Scientist: How does a nanobody grip a surface where greasy and aromatic side chains sit among arginines and acids? That is the problem posed by this cupin domain-containing protein from Nocardia.

The target sequence is MKENLMYLEPKQAKVIFPPDIFTGLGWIDFIYRGRELSQARLNTLLFSPGSRTAWHCIGLGQTLHVTEGSGLVVARDEFVIPVRTGDTVRISPGEEYWQGAMPDSFVSMLALWEGDEVVVGEHIPDAEYAAAVSVARRLPAG

The starting nanobody is QVQLVESGGGLVQVGGSLRLSCVVSGSVNNLVYIGWYRQAPGKRREMVADIFGETDTSYAGSVKGRFTISRDNAKKTSYLQMNNVKPEDTGVYYCRLEIGRPYWGQGTQVTVSS

This is the structural model for those sequences.
Amino acid sequence: MKENLMYLEPKQAKVIFPPDIFTGLGWIDFIYRGRELSQARLNTLLFSPGSRTAWHCIGLGQTLHVTEGSGLVVARDEFVIPVRTGDTVRISPGEEYWQGAMPDSFVSMLALWEGDEVVVGEHIPDAEYAAAVSVARRLPAG
Amino acid sequence: QVQLVESGGGLVQVGGSLRLSCVVSGSVNNLVYIGWYRQAPGKRREMVADIFGETDTSYAGSVKGRFTISRDNAKKTSYLQMNNVKPEDTGVYYCRLEIGRPYWGQGTQVTVSS
């Protein structure tokens, strides 16, 4: 039995975030989905200004790496992390969070996680989003 | 909002063929990652086939060479062509679409009779 040493993965069309898990306009680029022994999942997420996910939880956690722009990652109890190009946020297994773009910027993030366990909660209303943005703007850079 | 509806199940004789369809509705522009799972009585749901993009397909060993997955993005539909069916193929077949989270259909029953 023979196998290729490496593979060029085909480019995929961008997929629009479904409204039941997202507010505003955003896109998912599927990069990689492991099979058989690998459970790795890798996507690029692109957020238009002001857009954001619903609350969600990934069973084994997730790593978000910002490749371009400005955004925020928000956990329970008003824990707000402003992010920009080059920042990496690691979300622990079982933590609830949402992420999105700042009101005046797109943000692009690599999203890496494992497995298929995803639980989605409520959308982030405009007032709650605005409050989180206010918190993010008062925090020191970095 | 995003809804998946399977159809095409039914009674089929051993060695016969059947084509299942999964129609996706709602705000979905592309079925980049879609697949088929099945659940036999008394067993856990198992992957049968999936397709990533246009041509990247994977099959469970038990169906390889007999089943073919495809999709038609214009129709928002995935198909599972089941050929040379066996009694162990009996079960409820579900389609699964992945976009930020998994979406499942309600399932369609396939029963293979002798």

Colleague: It has to cover nonpolar surface without stranding charges. All the structures and binding effects here are computed, not measured. Numbering runs sequentially along each chain, without an antibody scheme. Edited residues are the binder's, and the partners they touch are the target's.

Scientist: The starting design is the current lead. Round one is G53→A + Y103→E. In CDR2, G53 grazes Q12; in CDR3, Y103 rests on P18 and hydrogen-bonds to D20. Does the variant hold on more tightly?

Colleague: Seemingly not; its predicted grip stays similar. A53 only brushes E9 and Q12, and E103 has no lasting partner. A new backbone hydrogen bond from binder V2 to D20 may compensate.

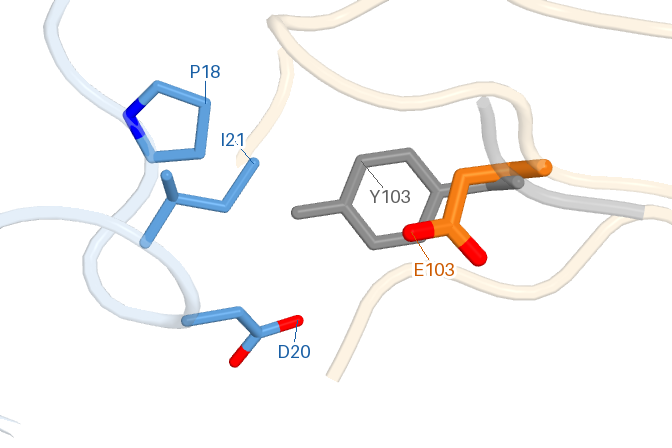
Y103→E near target P18, D20 and I21, with the old side chain gray, the new one orange and target residues blue. Throughout, dashed lines are the polar contacts of just the one model drawn; a bond that most other predictions lack is treated as absent in the text.

Scientist: Next is R96→I. This CDR3 arginine pairs with D116 but sits near the positive R33. How does binding compare?

Colleague: It is predicted to bind much as the current lead does. I96 makes no stable contact, so losing an attraction and a repulsion may even out.

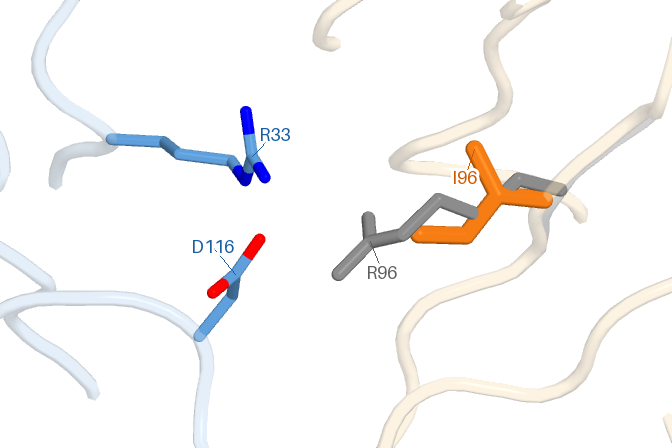
R96→I near target R33 and D116.

Scientist: Evaluate N30→Q + P102→E. N30 in CDR1 skims A13 and V15, and P102 in CDR3 skims V118.

Colleague: There is no discernible effect on predicted affinity. Q30 leans on A13 while E102 hardly reaches D116, suggesting both positions are peripheral.

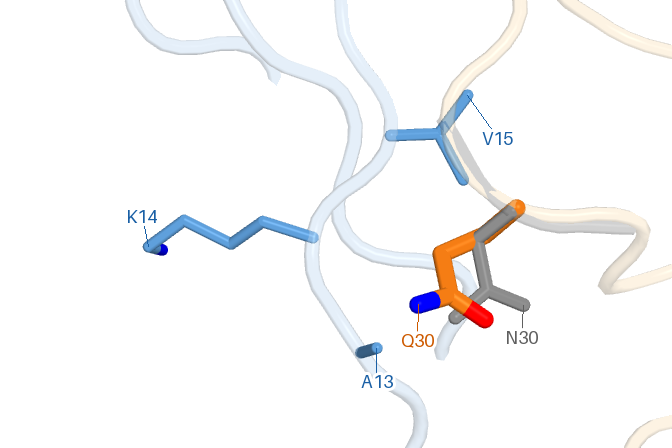
N30→Q near target A13, K14 and V15.

Scientist: R96→E + I99→G changes that same arginine and a CDR3 isoleucine lying against V15 and P18. Is the hold tighter?

Colleague: Seemingly not; the modelled grip is similar. E96 pairs with R33 but sits near the negative D116, reversing the old compromise. G99 gives up packing, perhaps offset by binder E98 settling against F30.

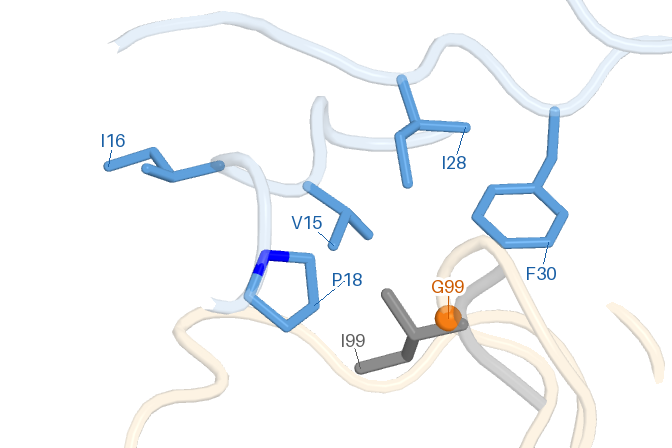
I99→G near target V15, P18, I28 and F30.

Scientist: Describe D50→S, where the CDR2 aspartate forms a salt bridge with R35.

Colleague: Predicted binding is about level. S50 scarcely meets R33, but binder E98 gains a salt bridge with R41, which may balance the loss.

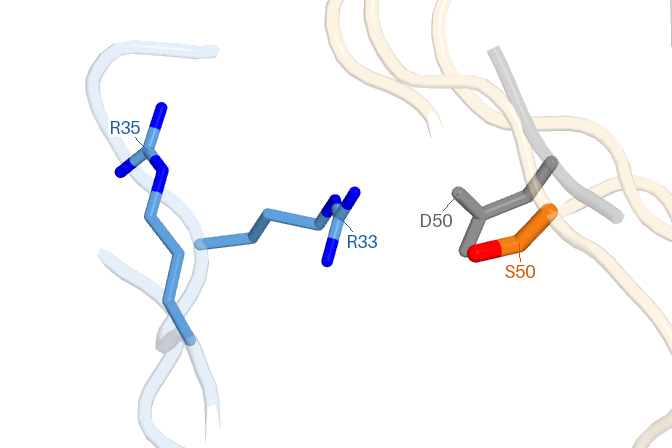
D50→S near target R33 and R35.

Scientist: What does Y103→E do alone, replacing the ring that meets P18 and D20?

Colleague: Computed affinity hardly moves. E103 puts a negative charge beside D20, while binder V2 again hydrogen-bonds to that residue. The tyrosine appears dispensable here.

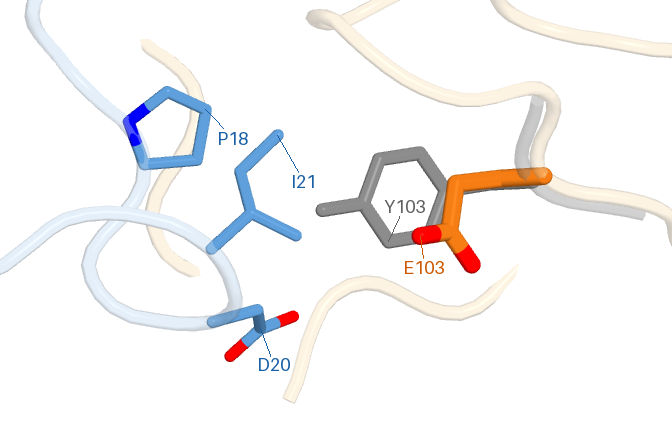
Y103→E near target P18, D20 and I21.

Scientist: G100 in CDR3 lightly touches I21, I28 and V118. Does G100→N grip more tightly?

Colleague: Seemingly not; the prediction stays similar. N100 reaches F22, but other binder contacts with V15 and P18 slip. The starting design is still the current lead.

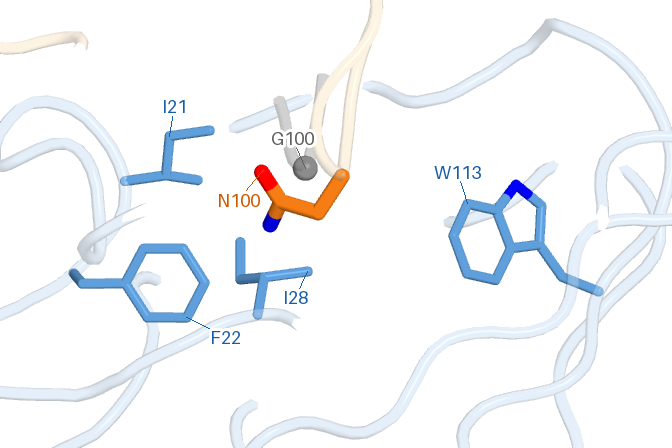
G100→N near target I21, F22, I28 and W113.

Scientist: Now Y33→F + S58→Y. Y33 in CDR1 lies against R33 and hydrogen-bonds to it; S58 in CDR2 touches R35. How does the variant compare?

Colleague: It is predicted to bind more tightly and becomes the current lead. F33 loses the hydrogen bond but contacts both F30 and R33. Y58 lies along R35 and E36, hydrogen-bonding to the latter. Broader aromatic contact may help, though neither edit can be credited alone.

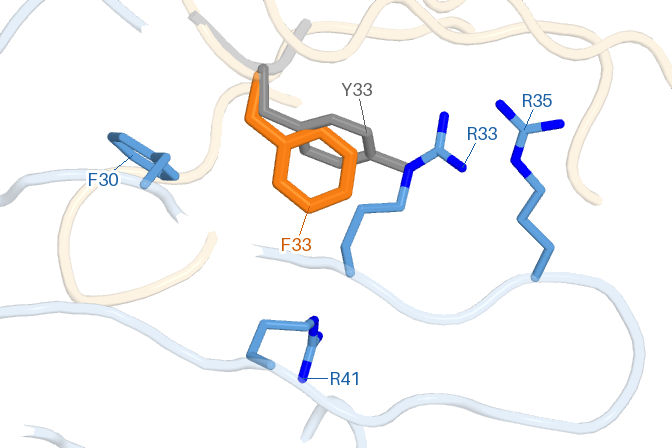
Y33→F near target F30, R33, R35 and R41.

Scientist: On that design, evaluate G100→Y, again at the glycine grazing I21, I28 and V118.

Colleague: Predicted affinity increases, and the edit is kept. Y100 nestles among I21, F22, L45, H56 and W113, hydrogen-bonding to H56, Q62 and Q99. This looks like a greasy pocket with polar partners inside, suiting a ring tipped with a hydroxyl. Asparagine was presumably too short to exploit it.

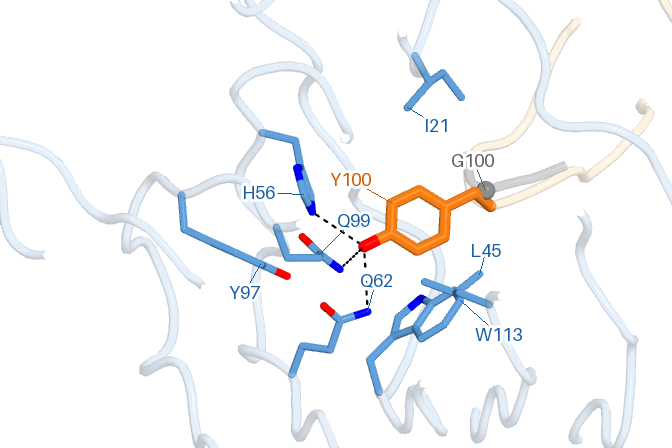
G100→Y among target I21, L45, H56, Q62, Q99 and W113.

Scientist: F52 in CDR2 covers Q12, F30 and R33. Does F52→D hold more tightly?

Colleague: Seemingly not; its predicted grip loosens, so F52 stays. D52 pairs with R35, but binder D56 loses its bonds to that arginine. The edit probably sacrifices ring packing merely to relocate a salt bridge.

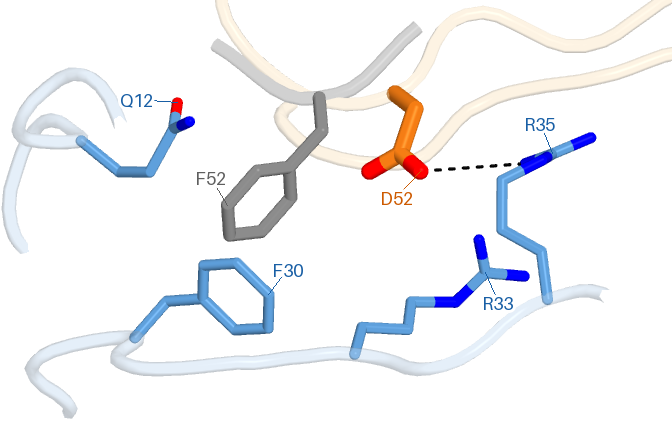
F52→D near target Q12, F30, R33 and R35.

Scientist: Describe D50→W + Y103→F. D50 pairs with R35, and Y103 touches and hydrogen-bonds to D20.

Colleague: It is predicted to bind far more weakly, and is dropped. W50 hardly engages R33, while F103 contacts D20 and I21 without the hydrogen bond. Binder Y58 also loses its bond to E36, and binder R101 its bridge to D20. Both positions tolerated other changes earlier, so tryptophan's bulk may be disruptive, but the pair leaves that unsettled.

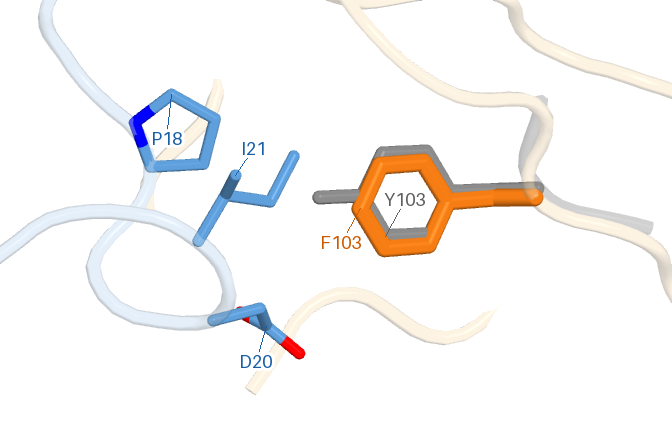
Y103→F near target P18, D20 and I21.

Scientist: Evaluate Y100→W, where tyrosine sits in the pocket bonded to H56, Q62 and Q99.

Colleague: Predicted affinity decreases, so tyrosine stays. W100 still contacts F22, L45, H56 and W113, and adds T53, but the hydrogen bonds vanish. Filling the pocket apparently isn't enough without the hydroxyl.

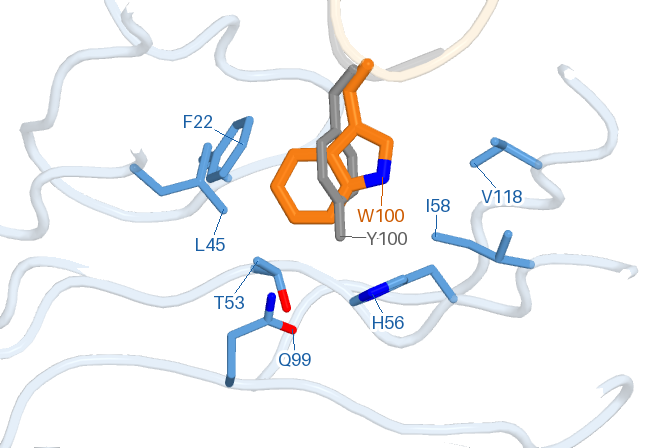
Y100→W among target F22, L45, T53, H56 and Q99.

Scientist: Y58 lies along R35 and bonds to E36. Does Y58→N hold more tightly?

Colleague: Seemingly not; the computed grip stays similar, and Y58 remains. N58 only grazes R33, while binder D56 shifts its backbone hydrogen bond from R35 to R33. The tyrosine's contacts look replaceable in this design.

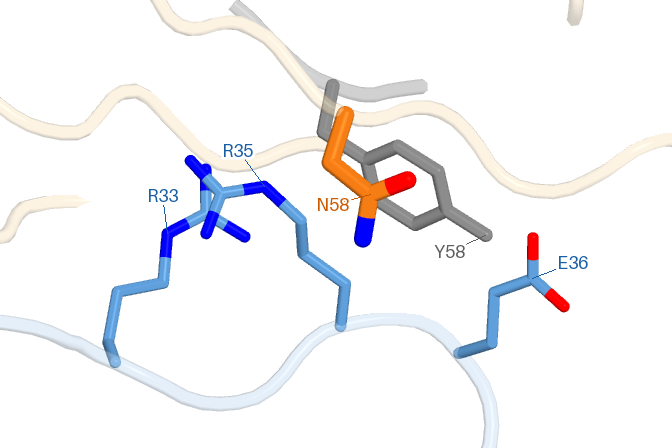
Y58→N near target R33, R35 and E36.

Scientist: How does G53→L compare, given that the glycine just brushes Q12?

Colleague: It is predicted to bind more tightly and becomes the current lead. L53 presses against E9 and F30, while binder F52 gains I31 and binder F33 gains R41. Leucine probably covers nonpolar surface that alanine, in the first round's pair, was too short to reach.

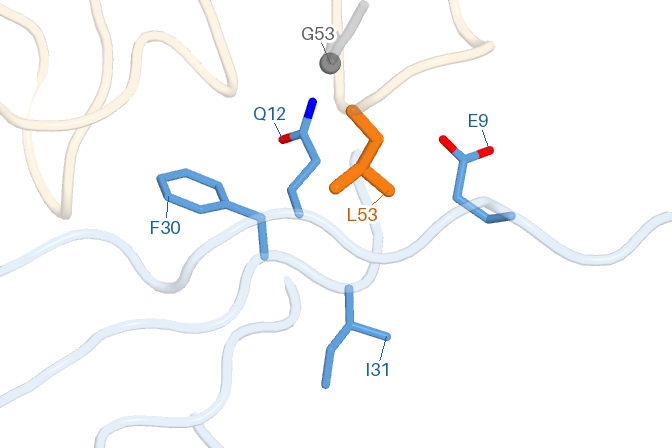
G53→L near target E9, Q12, F30 and I31.

Scientist: Evaluate F52→W + Y100→R. F52 now spans F30, I31, Y32 and R33, and Y100 occupies the pocket.

Colleague: Predicted affinity falls steeply, so neither is kept. W52 retains only F30 and R33, and binder L53 loses F30. R100 touches F22, L45 and W113 but hydrogen-bonds only to Q62. Burying a charge could be costly, as could crowding CDR2; the effects can't be separated.

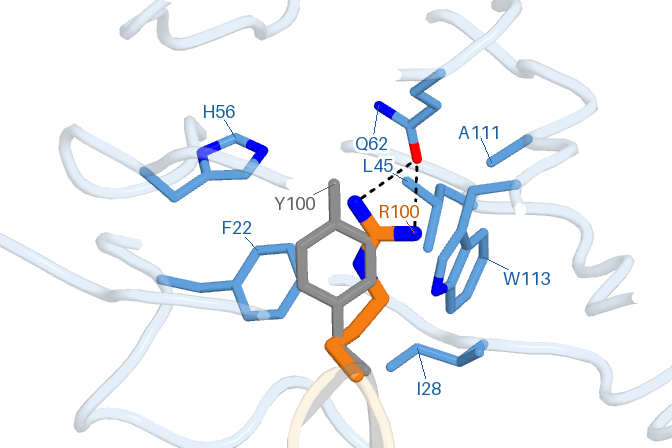
Y100→R among target F22, L45, H56, Q62 and W113.

Scientist: Does Y58→W, replacing the tyrosine on R35 and E36, grip more tightly?

Colleague: Seemingly not; predicted binding is similar, and the current lead stands. W58 still rests on R35 and hydrogen-bonds to E36, so it appears to do much the same job.

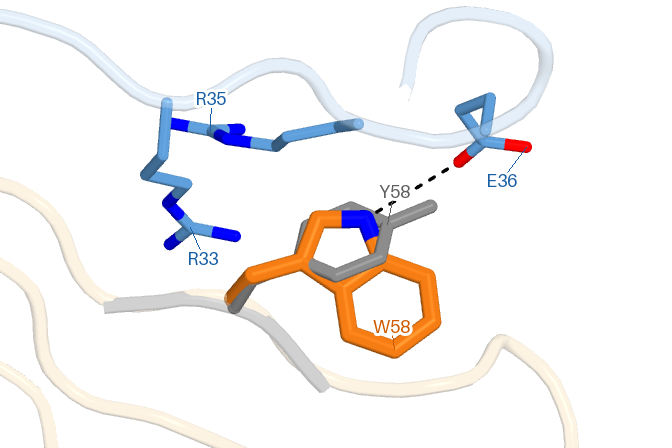
Y58→W near target R33, R35 and E36.

Scientist: Describe E98→P + Y100→E. In CDR3, E98 pairs with R41 and sits near D116, while Y100 fills the pocket.

Colleague: It is predicted to bind far more weakly, and in a different pose. P98 touches D116, and E100 is out of the pocket, skimming E117 and V119. An acid probably suits that greasy cavity poorly, and proline removes a salt bridge and constrains the loop. Either could contribute.

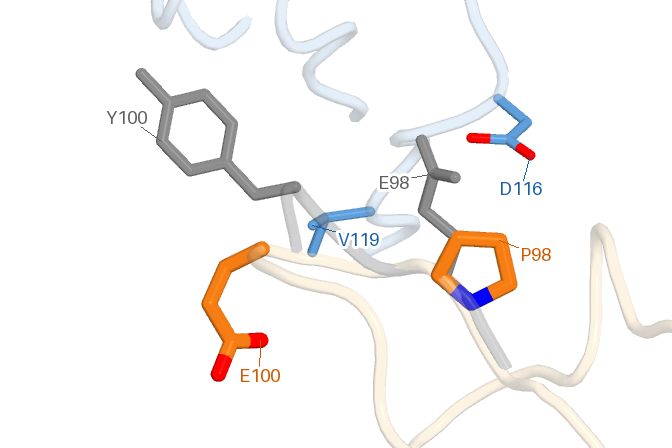
E98→P + Y100→E near target D116 and V119, with the old binder superimposed on the new pose.

Scientist: Which design comes out best overall?

Colleague: The one carrying Y33→F + S58→Y + G100→Y + G53→L. It is predicted to bind far better than the start, with a confidently modelled interface.

Its sequence is QVQLVESGGGLVQVGGSLRLSCVVSGSVNNLVFIGWYRQAPGKRREMVADIFLETDTYYAGSVKGRFTISRDNAKKTSYLQMNNVKPEDTGVYYCRLEIYRPYWGQGTQVTVSS

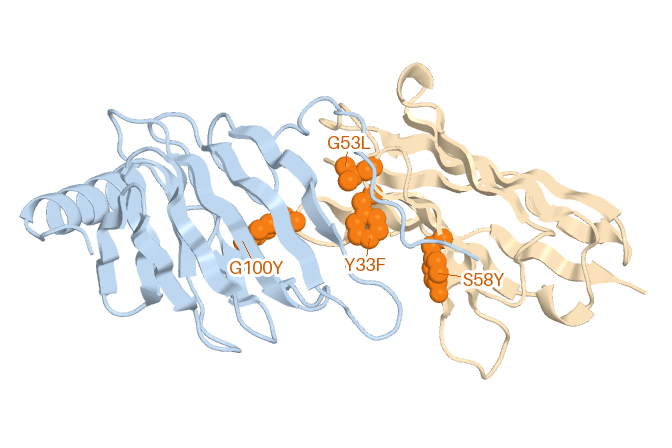
The final complex, with the target pale blue, the binder pale orange and side chains that differ from the start as orange spheres.

Scientist: So what does this target want from a binder?

Colleague: The predictions favor tyrosine at binder position 100, its ring among target F22, L45 and W113 and its hydroxyl within reach of H56, Q62 and Q99. They also favor nonpolar cover around target F30: phenylalanine at binder 52, leucine at 53 and probably phenylalanine at 33, which was only introduced together with tyrosine at 58.

Binder acids D50, D56 and E98 meet the target's arginines, although individual salt bridges shift readily. Binder position 58 accepts tyrosine, tryptophan or asparagine, and 30, 96, 99, 102 and 103 look tolerant in the starting design.

The predictions argue against trading the ring at binder 52 for an acid, or the tyrosine at 100 for tryptophan. On the less direct evidence of paired edits, they also discourage a charge at 100, proline at 98 and tryptophan at 50 or 52.